User: What is the target, and where does the binder sit on it?

Expert: It is an anti-sigma factor antagonist from Pseudomonadota, possibly a single domain of the protein. The site is mostly helical and mixes hydrophobic side chains with positively charged ones. The structures and binding changes discussed here are a computational model's predictions, not observations.

User: The binder is a nanobody, numbered sequentially along the chain, with no antibody scheme.

Target: MNLTTETVDGKTVLRLGEPRLDAHNSGELKDFMLRLLEGGGRHLIVDLSPVSFIDSSGLGALLSGQKNAALRSGAFMLAGLQPRVHAMFELTRLHRVFEIYSTVEDALRGE

Starting design: DVQLVESGGGLVQPGGSLRLSCAASESISGWYFPAWYRQGPGEQRELVAVIDVFRTADYADSVKGRFTISRDNAKNMVYLLMSNLRPEDTAVYYCNRINRKPWGQGTQVTVSS

In silico complex, binder last:
């Protein structure tokens, strides 16, 4: 899957370059985030702005990122949820579970 | 506010086992991240085990392979099975959800030779 990273002010911005986060690519995302955290990254911002669809496998990868960041006293943030994805998060109450920002810039500021 | 009651702690010899229990005052079926924390003497509280809504568990490196977290949504219970206990596991153990308050009283685990 198309993954890019950028370090800004000690935070790692991980951009998903794919329109779907599902069973085909969620395992790769999960492993990539774990490698970043094991390598010393403590603050992950996942830029979901390209993503229009997430299934339960994709959700499992995001939950894994949250758990593994928390185990290292780090932070895990989501940014740029498209309206359909945001609506699904609200229906399942995931908006209360993840730290969600409208934009990556907002996530970098903690606003 | 949720009330959390931890139990099952005690004095145990190195290599021993304990099972901690956490009773919550509300249904835990909607909890995405039930977790166990511990706080040793003079230390900050640390997360040691977490289980998600899909029952996938993750652990701090210091307890991996020795501790098992589980959840029983029907009984509103979270458990921590601790085996092969070591003196450095001595702490007050707390259950909660990741990044949530308030805390319960915790349950003391003491591992001494």
């Amino acid at each position: 899957m198309n993954l890019t990273t950028e370090t800004v002010d000690g935070k790692t911005v991980l951009r998903l370059g794919e329109p779907r986060l599902d069973a085909h690519n969620s395992g790769e995302l999960k492993d990539f985030m774990l490698r970043l955290l094991e390598g010393g990254g403590r603050h992950l911002i996942v830029d979901l702005s390209p993503v229009s669809f997430i299934d339960s496998s994709g959700l499992g990868a995001l939950l894994s990122g949250q758990k593994n960041a928390a185990l290292r006293s780090g932070a895990f943030m989501l940014a740029g949820l498209q309206p359909r994805v945001h609506a699904m998060f609200e229906l399942t109450r995931l908006h209360r579970v993840f730290e969600i920002y409208s934009t990556v810039e907002d996530a970098l500021r903690g606003e | 506010d949720v009330q959390l009651v931890e139990s099952g702690g005690g004095l145990v010899q190195p290599g021993g086992s304990l099972r901690l229990s956490c009773a919550a005052s509300e249904s835990i079926s909607g909890w995405y991240f039930p977790a166990w924390y511990r706080q040793g003497p003079g230390e900050q509280r640390e997360l040691v085990a977490v289980i998600d809504v899909f029952r996938t568990a993750d652990y701090a490196d210091s307890v991996k392979g020795r501790f098992t977290i589980s959840r029983d949504n029907a009984k509103n219970m979270v458990y921590l099975l601790m085996s092969n206990l070591r003196p450095e596991d001595t702490a007050v153990y707390y259950c909660n959800r990741i990044n949530r308050k308030p805390w319960g009283q915790g349950t003391q685990v003491t591992v001494s030779s």

How do they meet?

Expert: In CDR1, Y32 rests against the target's L94 and V97 and hydrogen-bonds to its T92 backbone, while F33 lies against the target's L63, Q66, K67 and V97. In CDR2, F54 covers the target's L59, G60 and L63, and D52 and D58 form salt bridges with its K67. The binder's L47, V50 and I98 sit around the target's A70 and L71, and R100 hydrogen-bonds to the backbone of the target's R96.

User: What happens with Y32H, F33P and F54Y together?

Expert: Computed binding goes down sharply, and the mutant has no reliable placement. Histidine shrinks one ring, proline removes another and constrains CDR1, and tyrosine adds a hydroxyl by the target's L59 and L63. Any of these could be responsible.

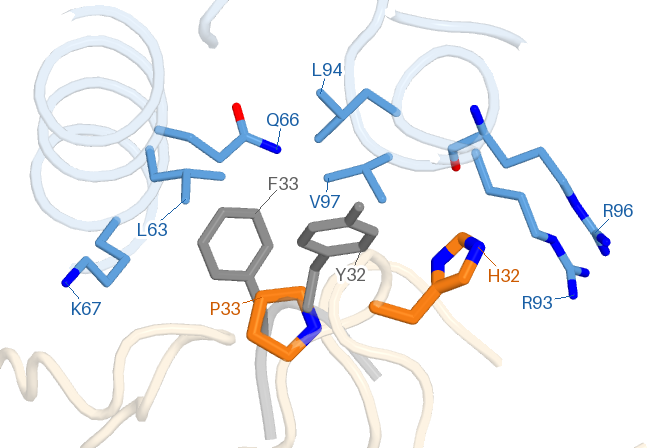
Y32H and F33P on the earlier design's pose near the target's L63, K67 and V97, with old side chains gray, new ones orange and target residues blue. The close-ups each come from a single predicted structure, whose polar contacts are dashed; the discussion ignores those that don't recur across predictions.

User: And Y59M, in CDR2?

Expert: It comes out behind the starting design in the prediction. Both side chains only graze the target's L71. Elsewhere, the binder's F54 loses the target's L63 as Y32 gains it, and T56 loses a backbone hydrogen bond to the target's K67, so the effect may be indirect.

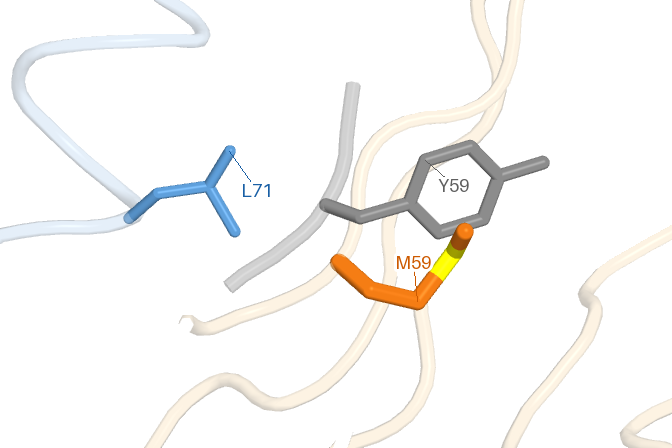
Y59M beside the target's L71.

User: What about Y32Q, F33W and F54N?

Expert: The modelled interface deteriorates badly, leaving no trustworthy pose. Polar amides replace rings that covered the target's L94 and L59, and a bulkier tryptophan must fit by its L63. Lost hydrophobic packing is plausible, but the mutations cannot be separated.

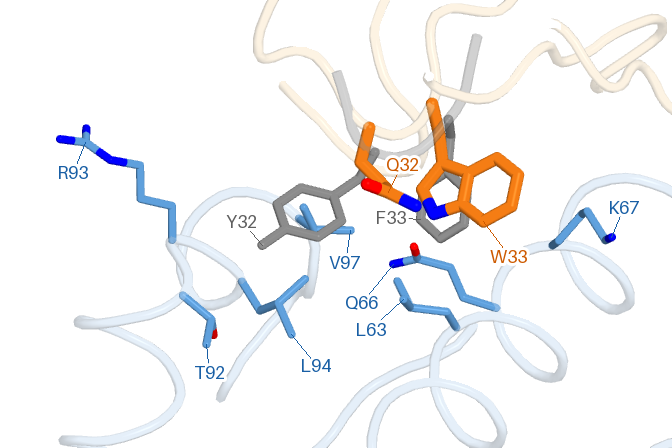
F33W and Y32Q near the target's L63, K67, L94 and V97.

User: How do F33V, F54V and Y59R fare?

Expert: This mutant falls far behind in the prediction, with no settled position on the target. Valine is hydrophobic but may be too short to reach the target's L63 as the phenylalanines do. The new arginine also brings positive charge toward an already positive site.

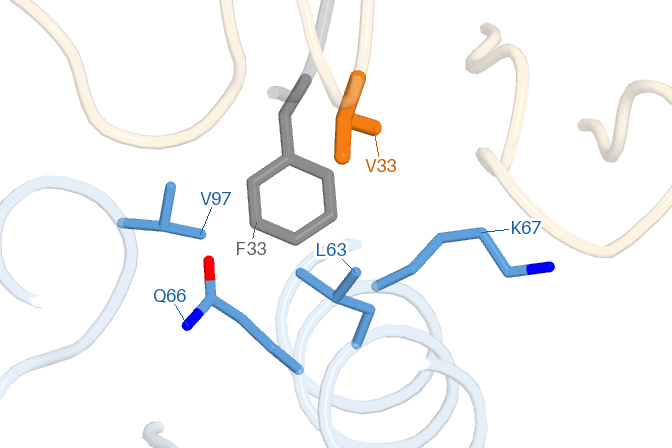
F33V with the target's L63, Q66, K67 and V97.

User: Suppose the mutations are Y32F, D52G and D58E.

Expert: Computed binding goes down steeply, and no dependable pose emerges. Y32F removes a hydroxyl, D52G deletes a salt-bridge partner of the target's K67, and D58E lengthens another. Their separate costs are unknown.

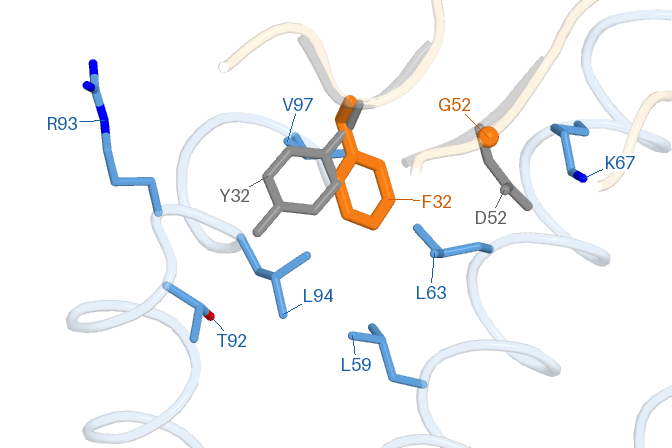
Y32F and D52G on the earlier design's pose, near the target's K67, T92 and L94.

User: What do P34A, V50I and T56D do?

Expert: The modelled interface improves, making this the best design so far. Position 34 in CDR1 has no steady contact either way, I50 meets the target's K67 and L71 as valine did, and D56 gives up threonine's backbone hydrogen bond to that lysine. The pose shifts: the binder's Y32 leaves the target's T92 and L94 for L63, D58 reaches its L71, and I98 its Q66. Added negative charge or a freer CDR1 may help, but no single mutation can take the credit.

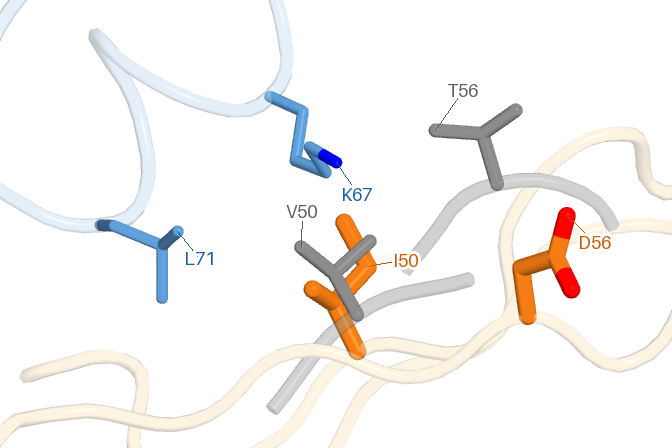
V50I and T56D with the target's K67 and L71.

User: Building on that design, what about D58Y?

Expert: It comes out far behind in the prediction. The aspartate pairs with the target's K67 and lies against its L71, whereas the tyrosine mutant cannot be placed with confidence. A large neutral ring cannot form that salt bridge and may crowd the spot.

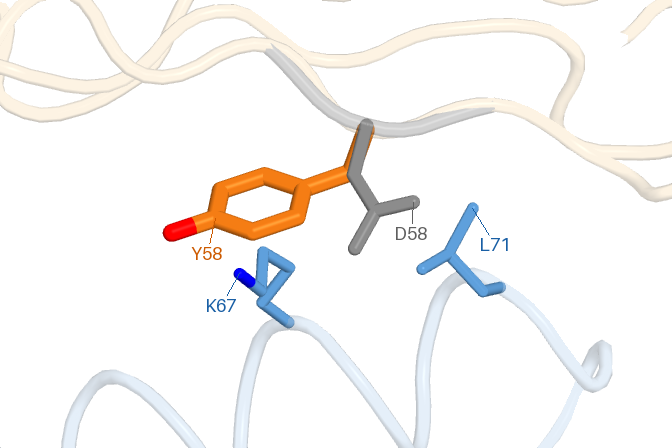
D58Y on the earlier design's pose, beside the target's K67 and L71.

User: And E26P, in CDR1?

Expert: Computed binding stays about level, so the mutation is not kept. Neither residue steadily touches the target. The binder's R100 stops leaning on the target's R96, at no evident cost.

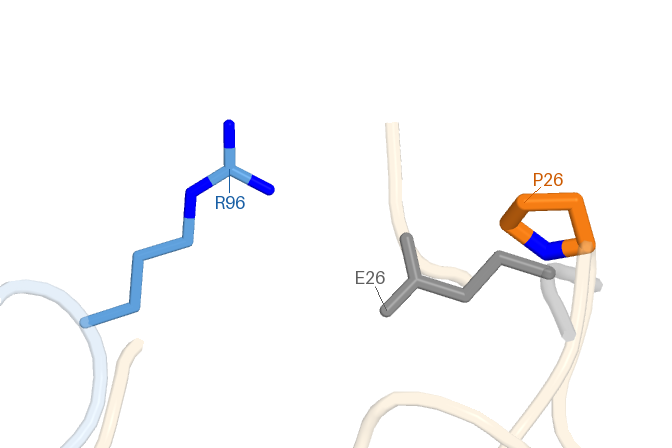
E26P, shown with the target's R96.

User: What does Y32R do?

Expert: The modelled interface deteriorates markedly. Tyrosine rests on the target's L63, while arginine meets its V97 in a shifted pose. The binder's D52 gains a salt bridge to the target's K67, but D58 loses the target's L71 and R100 its hydrogen bond to the target's R96. A charged group probably suits this hydrophobic patch poorly.

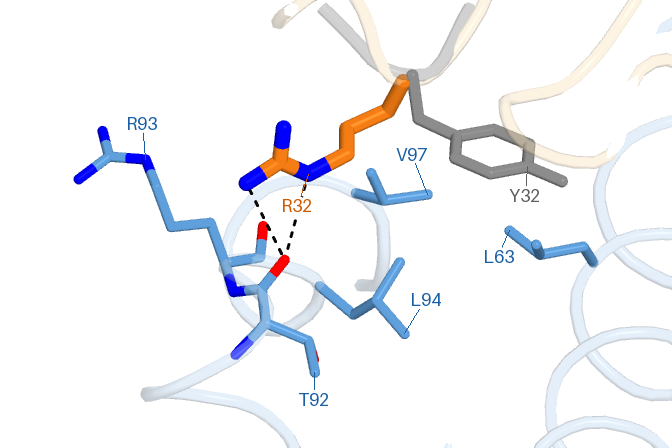
Y32R among the target's L63, T92, L94 and V97.

User: How about D58Y with I98T and R100K?

Expert: Computed binding goes down a long way, with no convincing pose. In CDR3, threonine offers less hydrophobic surface to the target's Q66 and A70, and lysine may not reproduce arginine's hydrogen bond to its R96. Yet D58Y alone has a similarly large effect, so this says little about CDR3.

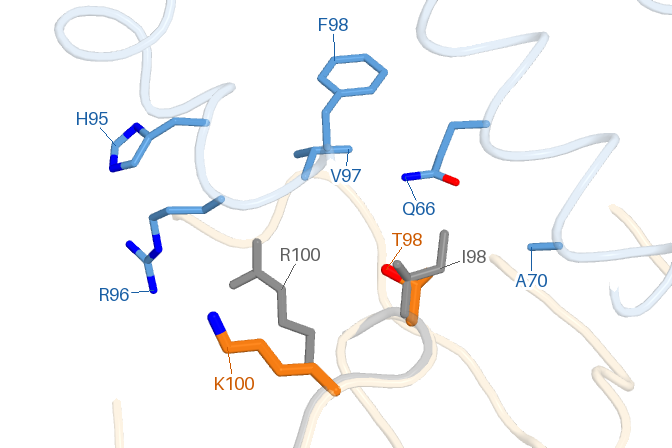
R100K and I98T on the earlier design's pose, near the target's Q66, A70 and R96.

User: What about D58Q?

Expert: The prediction puts it far behind the best design so far. Glutamine still touches the target's K67, but without the salt bridge or the L71 contact. The pose moves, and the binder's I98 comes away from the target's Q66 and A70. Contact with the lysine seems a poor substitute for complementing its charge.

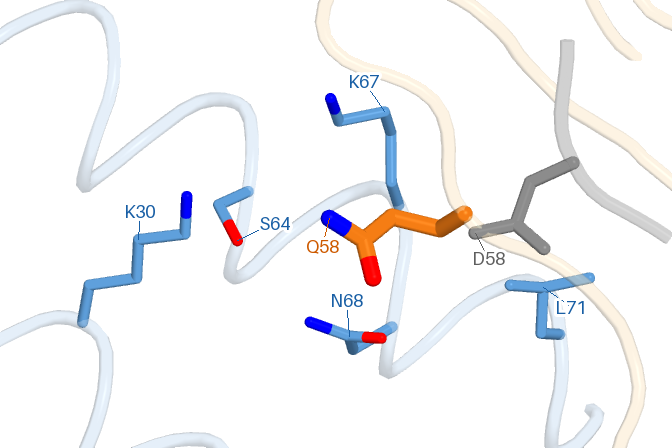
D58Q near the target's K67, N68 and L71.

User: And Y59V?

Expert: Computed binding goes up, and this becomes the best design so far. Valine, like tyrosine, only brushes the target's L71, but the pose shifts. The binder's Y32 regains the target's T92 backbone and L94, and F33 regains its Q66, although D58 loses its salt bridge and I98 leaves the target's Q66. Since methionine went the other way on the starting design, the short, branched shape may matter, perhaps by reseating CDR2.

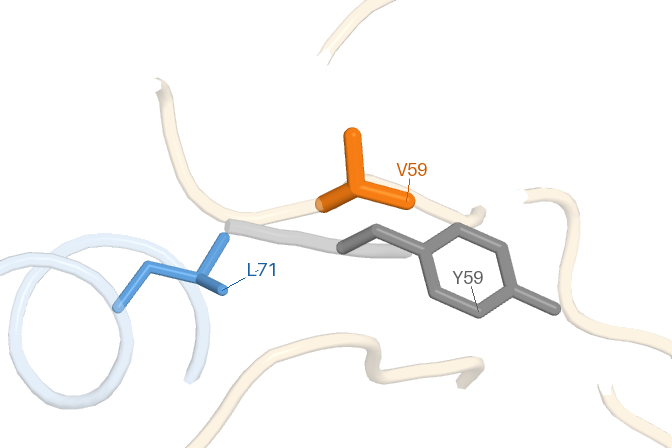
Y59V beside the target's L71.

User: With that carried forward, what does Y32K do?

Expert: It comes out behind in the prediction. Lysine keeps the contacts with the target's T92 backbone, L94 and V97, but misses its L63. A new salt bridge from the binder's D52 to the target's K67 does not make up the difference. As with arginine, a flexible, charged chain seems to fill this patch less well than a ring.

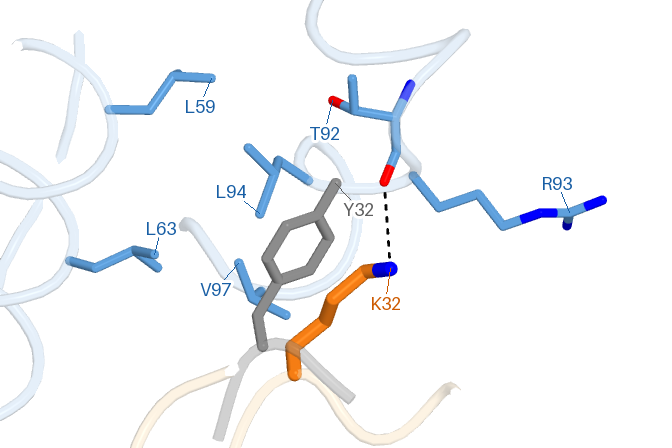
Y32K among the target's L63, T92, L94 and V97.

User: What happens with I50V?

Expert: The modelled interface improves, so this return to valine gives the best design so far. Both residues sit against the target's K67 and L71, so the contacts do not explain the gain. It does suggest that the earlier triple mutant owed its advantage to P34A, T56D or both.

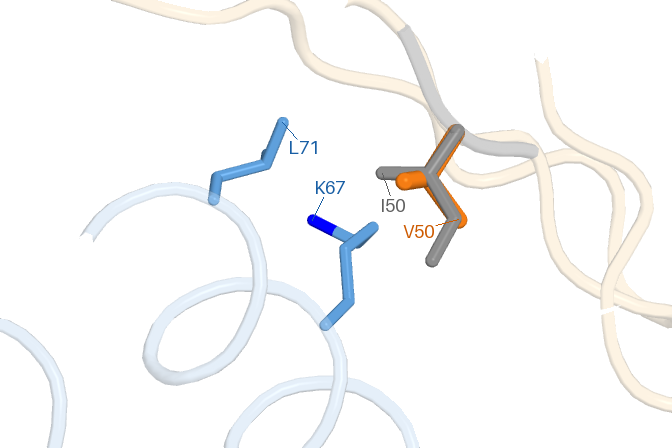
I50V against the target's K67 and L71.

User: And V53M, in CDR2?

Expert: Computed binding goes down. Methionine lies against the target's L63, which valine hardly reaches, but the binder's R100 now sits close to the target's R96. Repulsion between those arginines may outweigh the extra packing.

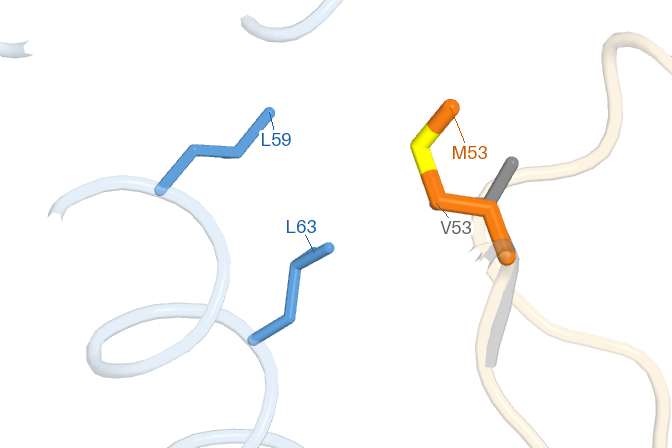
V53M near the target's L59 and L63.

User: What about D58N?

Expert: The modelled interface deteriorates severely, and the pose becomes uncertain. In the best design so far, D58 only skims the target's K67, N68 and L71, so direct contacts hardly explain this. Asparagine is nearly the same size but neutral, which suggests that the negative charge matters even without a salt bridge.

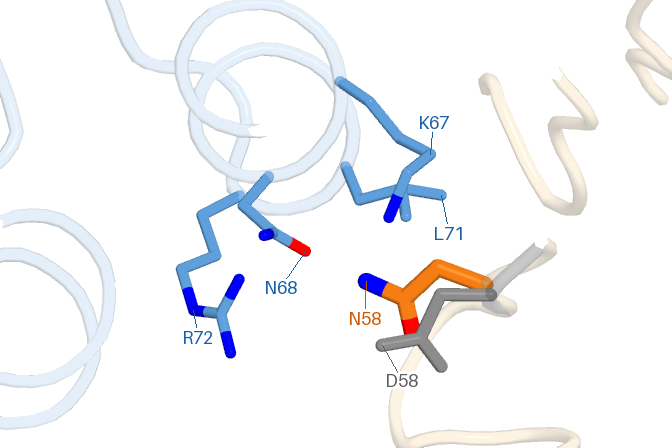
D58N on the earlier design's pose, near the target's K67, N68, L71 and R72.

User: Which design is best overall?

Expert: The one carrying P34A, T56D and Y59V, with position 50 back to valine. It comes out far ahead of the start in the prediction, with a confidently modelled interface in which the binder's D56 forms a salt bridge with the target's K30.

Final design: DVQLVESGGGLVQPGGSLRLSCAASESISGWYFAAWYRQGPGEQRELVAVIDVFRDADVADSVKGRFTISRDNAKNMVYLLMSNLRPEDTAVYYCNRINRKPWGQGTQVTVSS

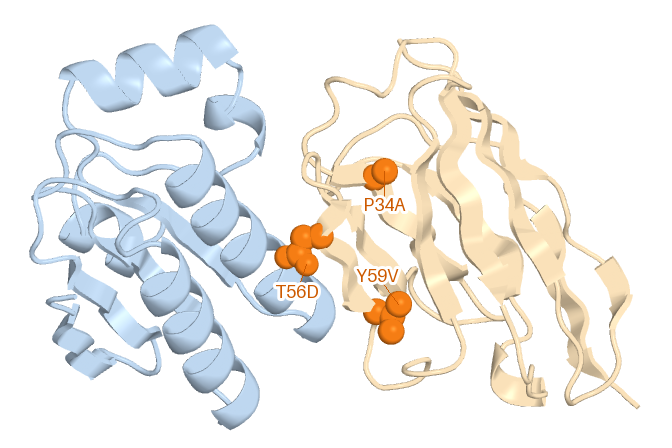
The whole final complex, with the target pale blue, the binder pale orange and side chains that differ from the start as orange spheres.

User: So what does this target want from a binder?

Expert: The predictions favor aromatic rings at binder positions 32, 33 and 54, covering the target's L59, L63, L94 and V97, with Y32 also hydrogen-bonding to its T92 backbone. Tyrosine at 32 outperforms both positive residues tried, while 33 and 54 were changed only in combinations. The binder's L47 and V50 supply aliphatic packing around the target's L71, and valine is preferred at 50, 53 and 59.

They also favor negative charge facing this positive site: aspartate at binder position 58, and probably at 56, though that mutation was never isolated. The changes to avoid are neutral residues at 58, positive ones at 32, and replacing several interface rings at once. Like charges may also deserve attention, since the binder's framework K64 remains close to the target's R72, a pairing no mutant addresses.